# Side-chain changes in a minibinder against a Tatumella histone acetyltransferase

The target is a histone acetyltransferase from Tatumella, or possibly one domain of it.

Target sequence: MAVKYQKVDPQMDLFEVYKEHMQPFIQDLFGWDEQFQKQGFSRALRREDFRWVIIDDVKAGIIHRQAENENIKISLLVIFRQFQRRGYGYRLMTSLVDSTGAGKTLTWNCLKNNVPALALYDKIEATERTETDYFYCYTYQNPRLVRNQ

Starting binder sequence: MITEVEYRGYTILLRATINPETGDIKVYAFVYKNDDDDDDDDSDYVEFYFNRKDLGNALSEEEAIEIALEKIKKFIDELLR

The predicted pose of the binder on its target:
């Protein structure tokens, strides 16, 4: 049942994983420019923050997380195609929510045309969903225990 | 058109396009902190997408970039307030 994380291999082509997962959605909304996307991806998402997502002893996907004060931001979450529709996305998200400490938040955004991801996220007990023109923005907040003193 | 701007420790990487048949104009931007020397886990990374609603009467990619940049710089100013 446990979700485990492992640093990605130094030679793994993270941009190709990003492209395979995101290109259809970005192409539909914005148009895909390979050099622009590669430059932005490589500079904005630090390689050291990527992890394999290990479920049932298999490397089922990758995740990029970064800490922002009392918040953990999920910047990329991929379940590889051969492992989709097995509940692994739900198990991963539930694990991330359950591991969010008291008084802390977990945030993630999703493009509005990413229907499969939205279907997953609609099952998750997020505290709040807001939106921009192109994204739904999710927050889970573990309520801080308030001691009346 | 692709433009890169540094502002208050952030890199703003923007791409503007105009559809020549419709006049539709869009800007996509990556915004991230430049700090390679910082071992702190805090980082700011955000993507922006702008369309005609945001870009007003811009008639060129250059004008669209200027408008998007102003909005992004305002966002960065609020982060650093």
């Amino acid at each position: 049942m446990a979700v485990k994380y492992q640093k990605v291999d130094p030679q793994m082509d993270l941009f190709e994983v990003y492209k395979e997962h995101m290109q259809p959605f970005i192409q539909d909304l914005f148009g895909w420019d390979e050099q622009f996307q590669k430059q932005g991806f490589s500079r904005a998402l630090r390689r050291e923050d990527f992890r394999w997502v290990i479920i049932d002893d298999v490397k089922a996907g990758i995740i990029h997380r970064q800490a922002e004060n009392e918040n953990i931001k999920i910047s990329l979450l991929v379940i590889f195609r051969q492992f989709q529709r097995r509940g692994y996305g739900y198990r991963l998200m539930t694990s991330l929510v359950d591991s969010t400490g008291a008084g802390k938040t977990l945030t993630w955004n999703c493009l509005k045309n990413n229907v499969p991801a939205l279907a997953l996220y609609d099952k998750i007990e997020a505290t709040e969903r807001t939106e921009t023109d192109y994204f739904y923005c999710y927050t889970y907040q573990n309520p801080r225990l308030v001691r009346n003193q | 058109m692709i433009t890169e701007v540094e502002y208050r420790g952030y890199t703003i990487l923007l791409r503007a396009t105009i559809n020549p048949e419709t006049g539709d104009i869009k800007v996509y931007a990556f915004v991230y902190k430049n700090d390679d020397d910082d071992d702190d886990d805090d980082s700011d990374y955000v993507e922006f997408y702008f369309n005609r609603k945001d870009l007003g009467n811009a008639l060129s990619e250059e004008e669209a970039i200027e408008i998007a940049l102003e909005k992004i710089k305002k966002f960065i100013d609020e982060l650093l307030r």

Every structure and effect on binding described here comes from computation, not experiment.

## The binder's fourth strand and its flanking loops

The first round concerns Asp44Val, which is predicted to improve binding. In the starting design, the binder's Asp44 lies on the fourth strand, close to the target's Glu68. Valine makes no lasting contact with the target, so the benefit probably comes from removing a repulsion between negative charges. Valine also suits strands well. This variant becomes the parent, the design that new mutations are made on and compared with.

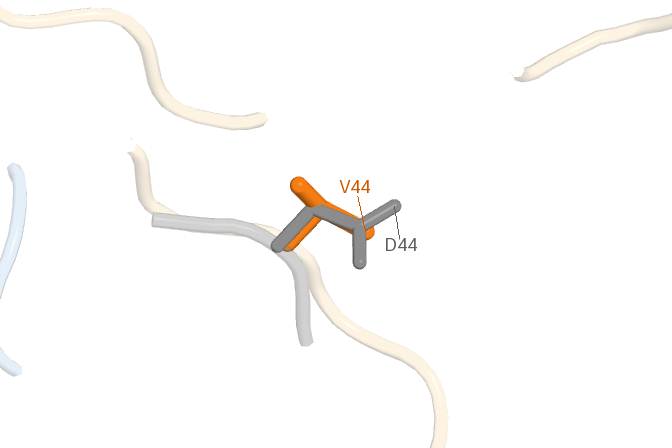
Asp44Val, with no target residue near enough to draw; close-ups show the old side chain in gray, the new in orange and target residues in blue. These views use one predicted model apiece and draw its polar contacts as dashes; the discussion ignores those that don't recur across predictions.

Predicted binding strength for the Asp41Ser variant is about level with the parent's. The binder's loop aspartate only grazes the target's Ala67, and serine brushes Ala67 and Arg46 just as lightly. So peripheral a side chain seems to matter little, and the parent is kept.

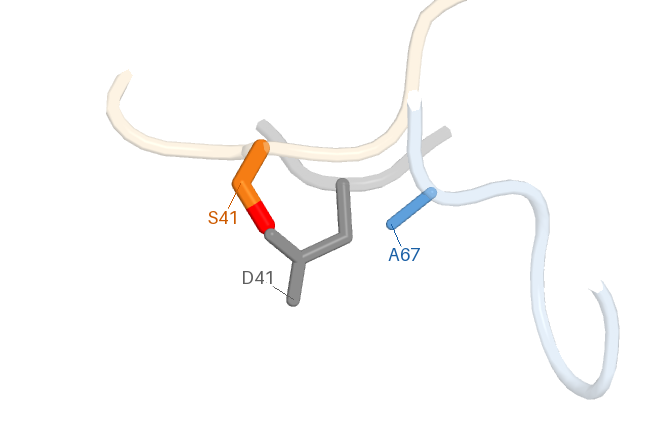
Asp41Ser beside the target's Ala67.

With Thr17Glu + Tyr45Val, the binder is expected to bind far more weakly than the parent. On its fourth strand, Tyr45 rests against the target's Ala44, Leu45 and Ser75 and forms a backbone hydrogen bond to Lys73. Valine keeps only the Ala44 contact. Binder position 17 skims the target's Phe30 with either side chain. The missing aromatic ring is the likelier cause, although the two mutations are not separated.

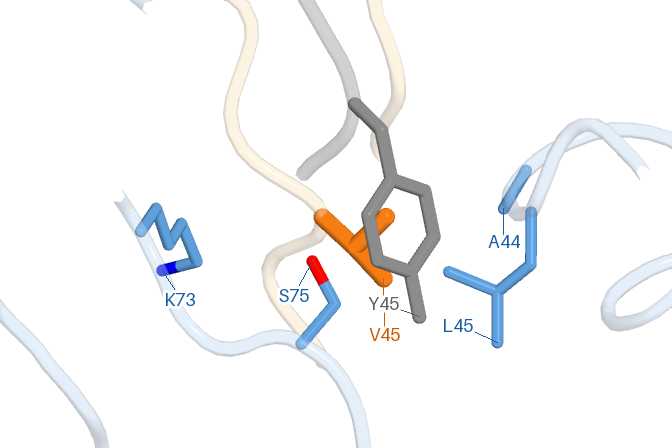
Tyr45Val with the target's Ala44, Leu45, Lys73 and Ser75.

As a result of Asn51His, predicted affinity decreases. The binder's loop residue Asn51 hydrogen bonds to the target's Asp133 and Tyr134, whereas histidine merely leans against Tyr134. The hydrogen bond from the binder's Glu4 to the target's Gln39 also disappears. The bulkier ring may fit this spot less well than a compact amide.

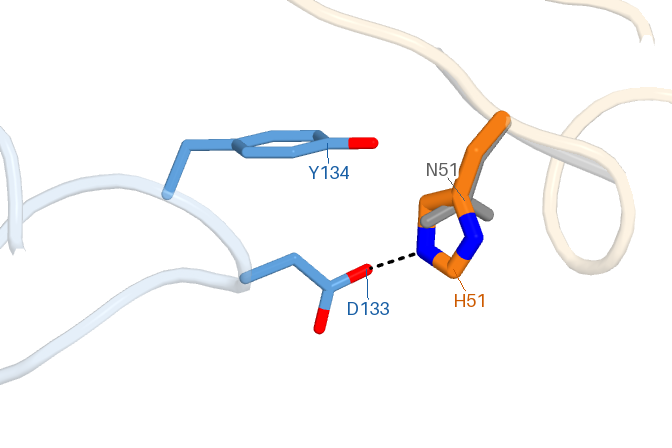
Asn51His with the target's Asp133 and Tyr134.

## The sheet facing the target's Phe36

The next round tests Leu13Phe + Asp42Thr, and the computed verdict is a loss. Leu13, on the binder's second strand, lies against the target's helical Phe36 and Gln39, and phenylalanine also reaches Gly40. The new loop threonine hydrogen bonds to the target's Asn69, and the binder's Tyr45 gains a backbone hydrogen bond to the target's Gln66. However, the binder's Glu4 loses its bond to Gln39. Added contacts evidently do not guarantee a better fit.

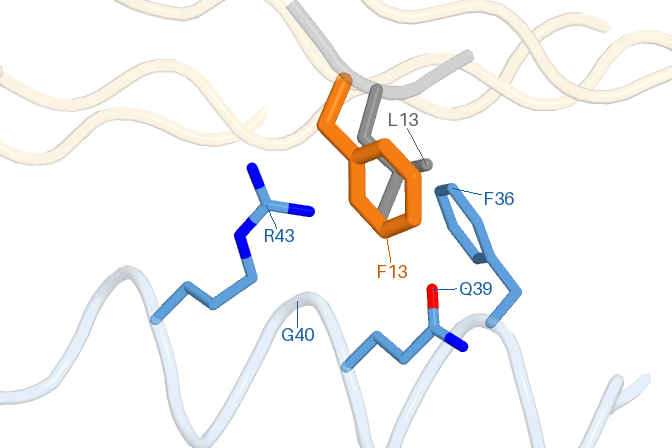
Leu13Phe with the target's Phe36, Gln39, Gly40 and Arg43.

Consider Tyr28Ile, which is predicted to worsen binding. From the binder's third strand, Tyr28 spans the target's Ile26, Phe30, Phe36 and Gln37. Isoleucine retains only the phenylalanines, and the salt bridge from the binder's Arg15 to the target's Asp33 is lost. Hydrophobicity without the reach of the ring appears insufficient.

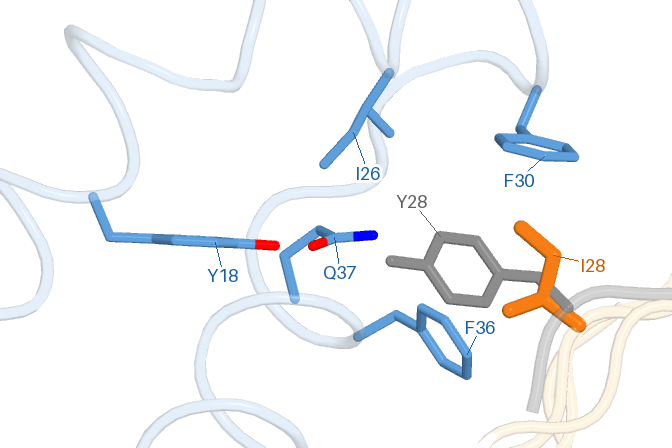
Tyr28Ile with the target's Tyr18, Ile26, Phe30, Phe36 and Gln37.

Modelled binding strength for Leu13Met + Asp36Gln is lower than the parent's. Like phenylalanine, methionine extends to the target's Gly40, and the binder again gains the bond from its Tyr45 to Gln66 while losing that from its Glu4 to Gln39. Binder position 36, in a loop, remains marginal to the interface. The repeated pattern points toward position 13 without isolating it.

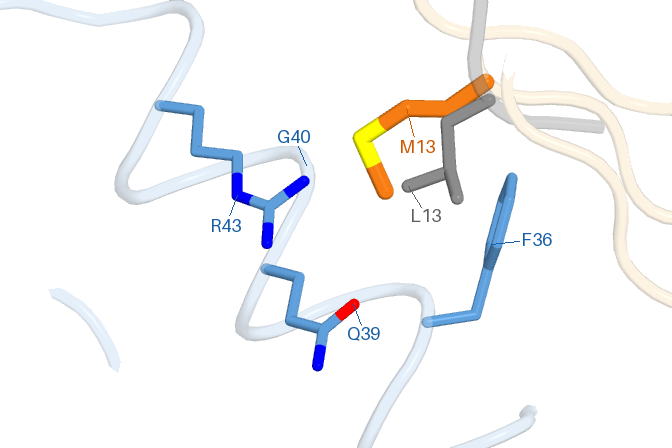
Leu13Met with the target's Phe36, Gln39, Gly40 and Arg43.

## Around the target's Tyr134 and Asn69

With Tyr49Met, the binder is expected to bind more strongly than the parent. Tyr49, on its fourth strand, contacts the target's Phe30, Tyr134 and Phe135. Methionine gives up Phe30 but reaches Leu111, suggesting that a flexible nonpolar chain settles into this hydrophobic patch better than a rigid ring. The variant becomes the new parent.

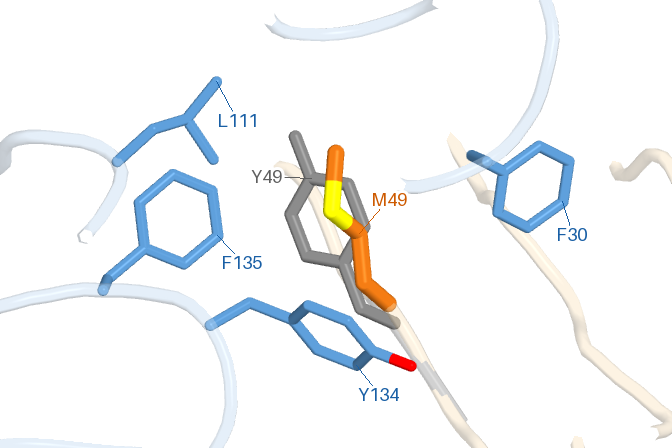
Tyr49Met with the target's Phe30, Leu111, Tyr134 and Phe135.

When Asp42Thr is made alone, predicted affinity holds and the parent stays. The binder's aspartate only grazes the target's Asn69, and threonine makes no persistent contact this time. Although the parent has since changed, this suggests that Leu13Phe caused the loss when the two were paired.

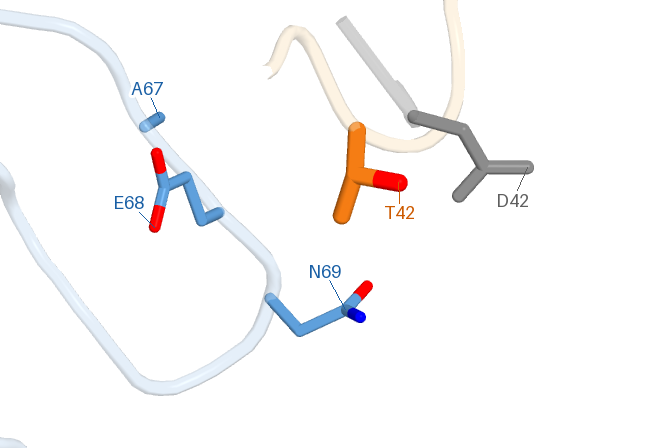
Asp42Thr near the target's Ala67, Glu68 and Asn69.

For Asn51Arg, the computed verdict is a loss. Arginine might seem a natural partner for the target's Asp133, but it forms no salt bridge and forfeits the asparagine's hydrogen bond, keeping only the contact with Tyr134. As with histidine, a larger side chain seems poorly placed in this binder loop.

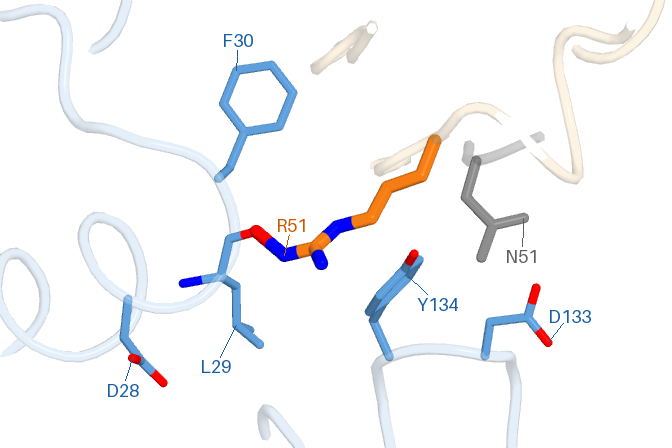
Asn51Arg with the target's Asp28, Leu29, Phe30, Asp133 and Tyr134.

## The binder's second and third strands

Consider next Tyr28Leu, which is predicted to weaken binding. Like isoleucine, leucine touches the target's Phe30 and Phe36 but misses Ile26 and Gln37. The binder's Arg15 again loses its salt bridge, and the binder's own Phe30 loses contact with the target's Gln37. Tyrosine may therefore help to position its neighbours as well.

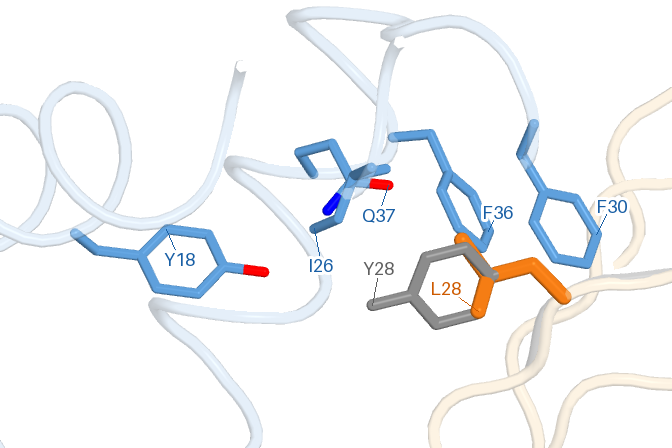
Tyr28Leu with the target's Tyr18, Ile26, Phe30, Phe36 and Gln37.

Predicted binding strength for the Tyr28Asn variant is far below the parent's. Asparagine reaches the same target phenylalanines as the aliphatic replacements, and a new contact between the binder's Met49 and the target's Phe30 does not compensate. The steeper fall plausibly reflects the cost of putting a small polar amide against nonpolar rings.

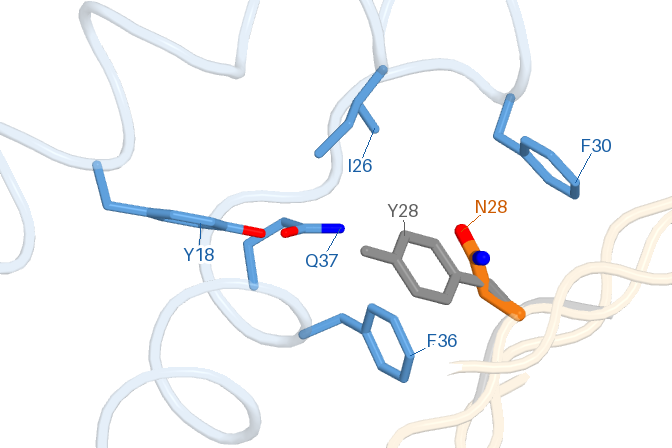
Tyr28Asn with the target's Tyr18, Ile26, Phe30, Phe36 and Gln37.

Carrying Arg15Tyr, the binder is expected to bind more weakly than the parent. Both side chains extend from its second strand to the target's Phe30, Asp33 and Phe36, but only arginine hydrogen bonds to the Gly31 backbone and forms a salt bridge with Asp33. These polar links apparently outweigh a contact gained between the binder's Ile2 and the target's Gln35.

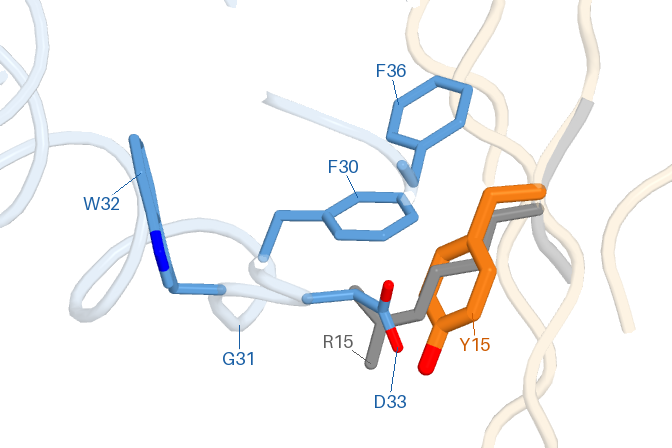
Arg15Tyr with the target's Phe30, Gly31, Trp32, Asp33 and Phe36.

Following Phe30Ser + Tyr32Gln, predicted affinity falls sharply. In the parent, these third-strand rings cover a target helix, the binder's Phe30 meeting Phe36, Gln37 and Gly40, and its Tyr32 meeting Arg43 and Ala44. The variant cannot be placed reliably on the target, so its contacts are unknown. Replacing both rings with polar groups probably removes too much packing surface, though neither mutation can be blamed alone.

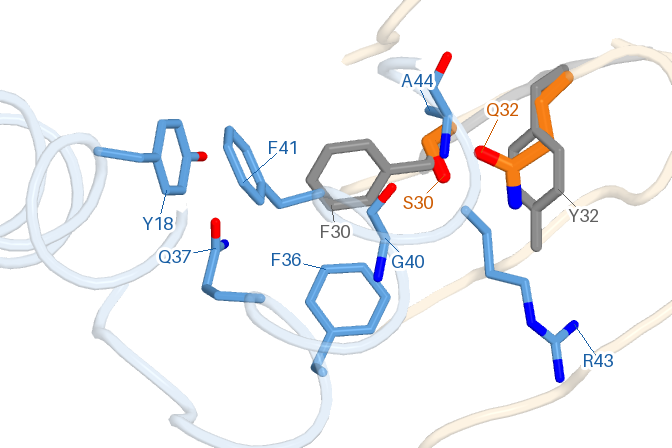
Phe30Ser + Tyr32Gln laid onto the parent's pose, with the target's Tyr18, Phe36, Gln37, Gly40, Phe41, Arg43 and Ala44.

For the binder's Phe30His, the computed verdict is a loss. Histidine stays against the target's Phe36 and Gly40 but lets go of Gln37. Elsewhere, the binder's Tyr45 parts from the target's Ser75, and its Asn51 no longer hydrogen bonds to Asp133. A smaller, more polar ring seems to cover this helix inadequately.

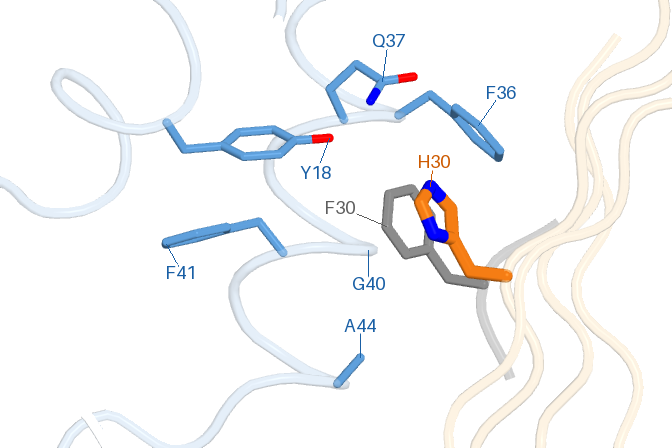
The binder's Phe30His with the target's Tyr18, Phe36, Gln37, Gly40, Phe41 and Ala44.

Consider Leu13Ile, which is predicted to reduce binding. Isoleucine meets the same target residues as leucine, Phe36 and Gln39, and the binder's Tyr32 even gains a hydrogen bond to the target's Arg43. The contacts do not explain the result, though together with the phenylalanine and methionine variants it suggests a preference for leucine's particular shape.

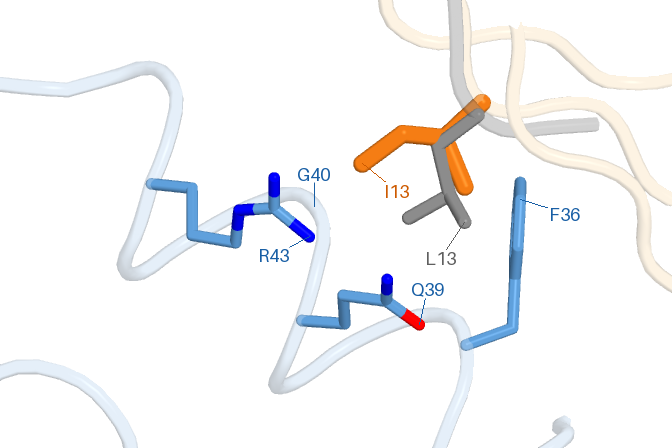
Leu13Ile with the target's Phe36, Gln39, Gly40 and Arg43.

## Along the target helix from Gln35 to Ala44

Modelled binding strength for Ile2Phe + Asn51Pro is about the same as for the parent, which is retained. On the binder's first strand, phenylalanine adds the target's Gln35 and Gln39 to the existing Phe36 contact. Proline loses the hydrogen bond to the target's Asp133 but nestles against it and Tyr134. Both mutations may be neutral, or a gain may offset a loss.

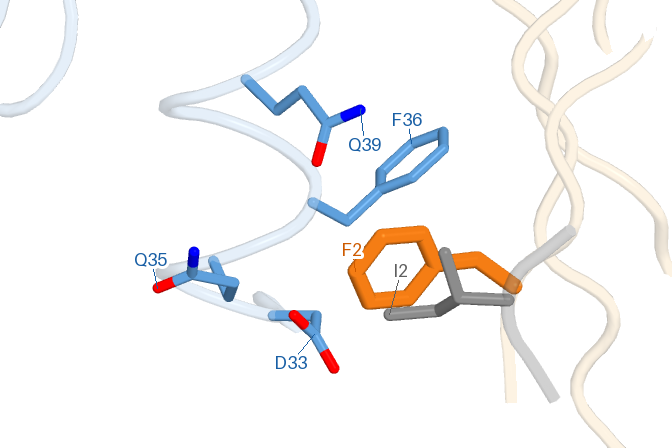
Ile2Phe with the target's Asp33, Gln35, Phe36 and Gln39.

With Glu4Asp + Tyr32Asp, the binder is expected to bind more weakly than the parent. Its Asp4 preserves the hydrogen bond to the target's Gln39 and the salt bridge with Arg43, and its Asp32 still touches Arg43 and Ala44. The binder's Thr11 even gains contact with Arg43, and its Asp35 a salt bridge with the target's Arg46. The contacts leave the loss unexplained, although aspartate offers much less surface than tyrosine.

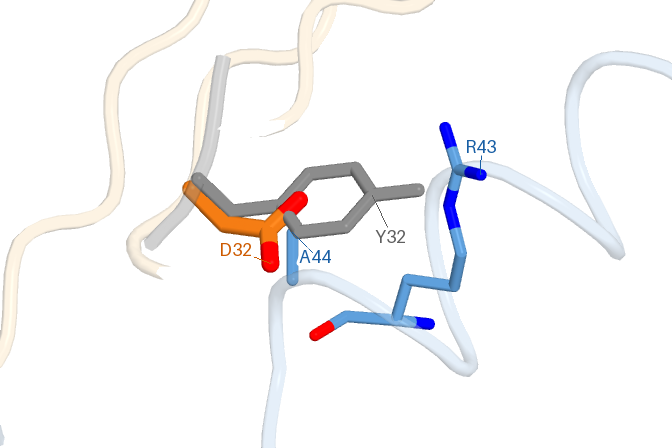
Tyr32Asp with the target's Arg43 and Ala44.

As a result of the binder's Phe30Trp + Phe50Leu, predicted affinity increases, and both mutations are carried forward. Tryptophan keeps the target's Phe36 and Gly40 and trades Gln37 for Tyr18, Phe41, Ala44 and Leu45. Leu50, on the binder's fourth strand, only grazes the target's Phe30 and Tyr134. The binder's Met49 gains contact with the target's Phe30, while its Arg15 loses the salt bridge with Asp33. The larger ring's wider hydrophobic coverage is the likeliest explanation, but no variant isolates it.

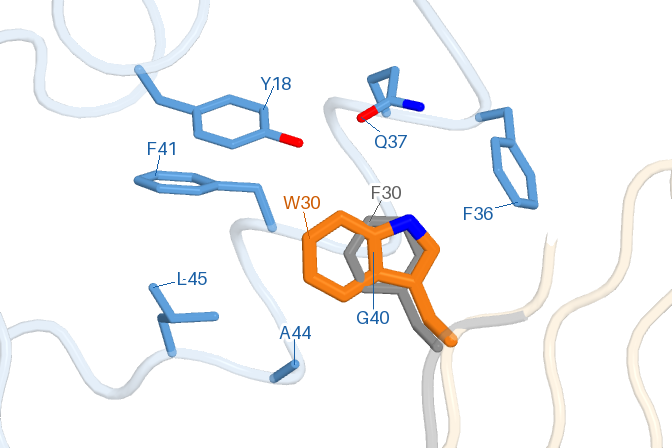
The binder's Phe30Trp with the target's Tyr18, Phe36, Gln37, Gly40, Phe41, Ala44 and Leu45.

## What the target favors

The best design overall carries Phe30Trp + Asp44Val + Tyr49Met + Phe50Leu. It is predicted to bind far better than the starting design, with a confidently modelled interface.

Final binder sequence: MITEVEYRGYTILLRATINPETGDIKVYAWVYKNDDDDDDDDSVYVEFMLNRKDLGNALSEEEAIEIALEKIKKFIDELLR

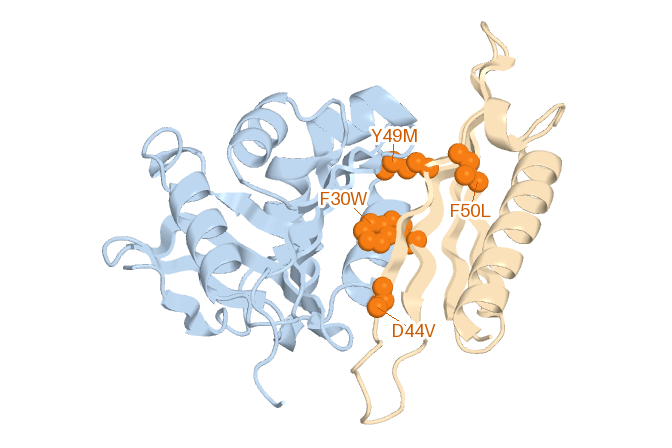
The final complex, with the target in pale blue, the binder in pale orange and side chains that differ from the start as orange spheres.

The predictions favor a binder sheet that lays large aromatic side chains over the target's helical surface. Tyr28 spans the target's Ile26, Phe30, Phe36 and Gln37, and Trp30 covers the patch around Tyr18, Gly40 and Phe41. The binder's Tyr32 and Tyr45 extend this cover around the target's Ala44, although their importance is inferred only from paired mutations. Beside these rings, the binder does best with leucine at position 13, against the target's Phe36 and Gln39, and with flexible methionine at 49, against Leu111, Tyr134 and Phe135.

Among polar contacts, the predictions favor the binder's Arg15 for bonding to the target backbone at Gly31, and a compact residue such as Asn51 beside the target's Asp133 and Tyr134. An acid at binder position 4 pairs with the target's Arg43, while loop positions 41 and 42 tolerate the small polar substitutions tried. The features to avoid are a negative charge at binder position 44 near the target's Glu68, larger side chains at 51, and smaller or more polar replacements for the central aromatic rings.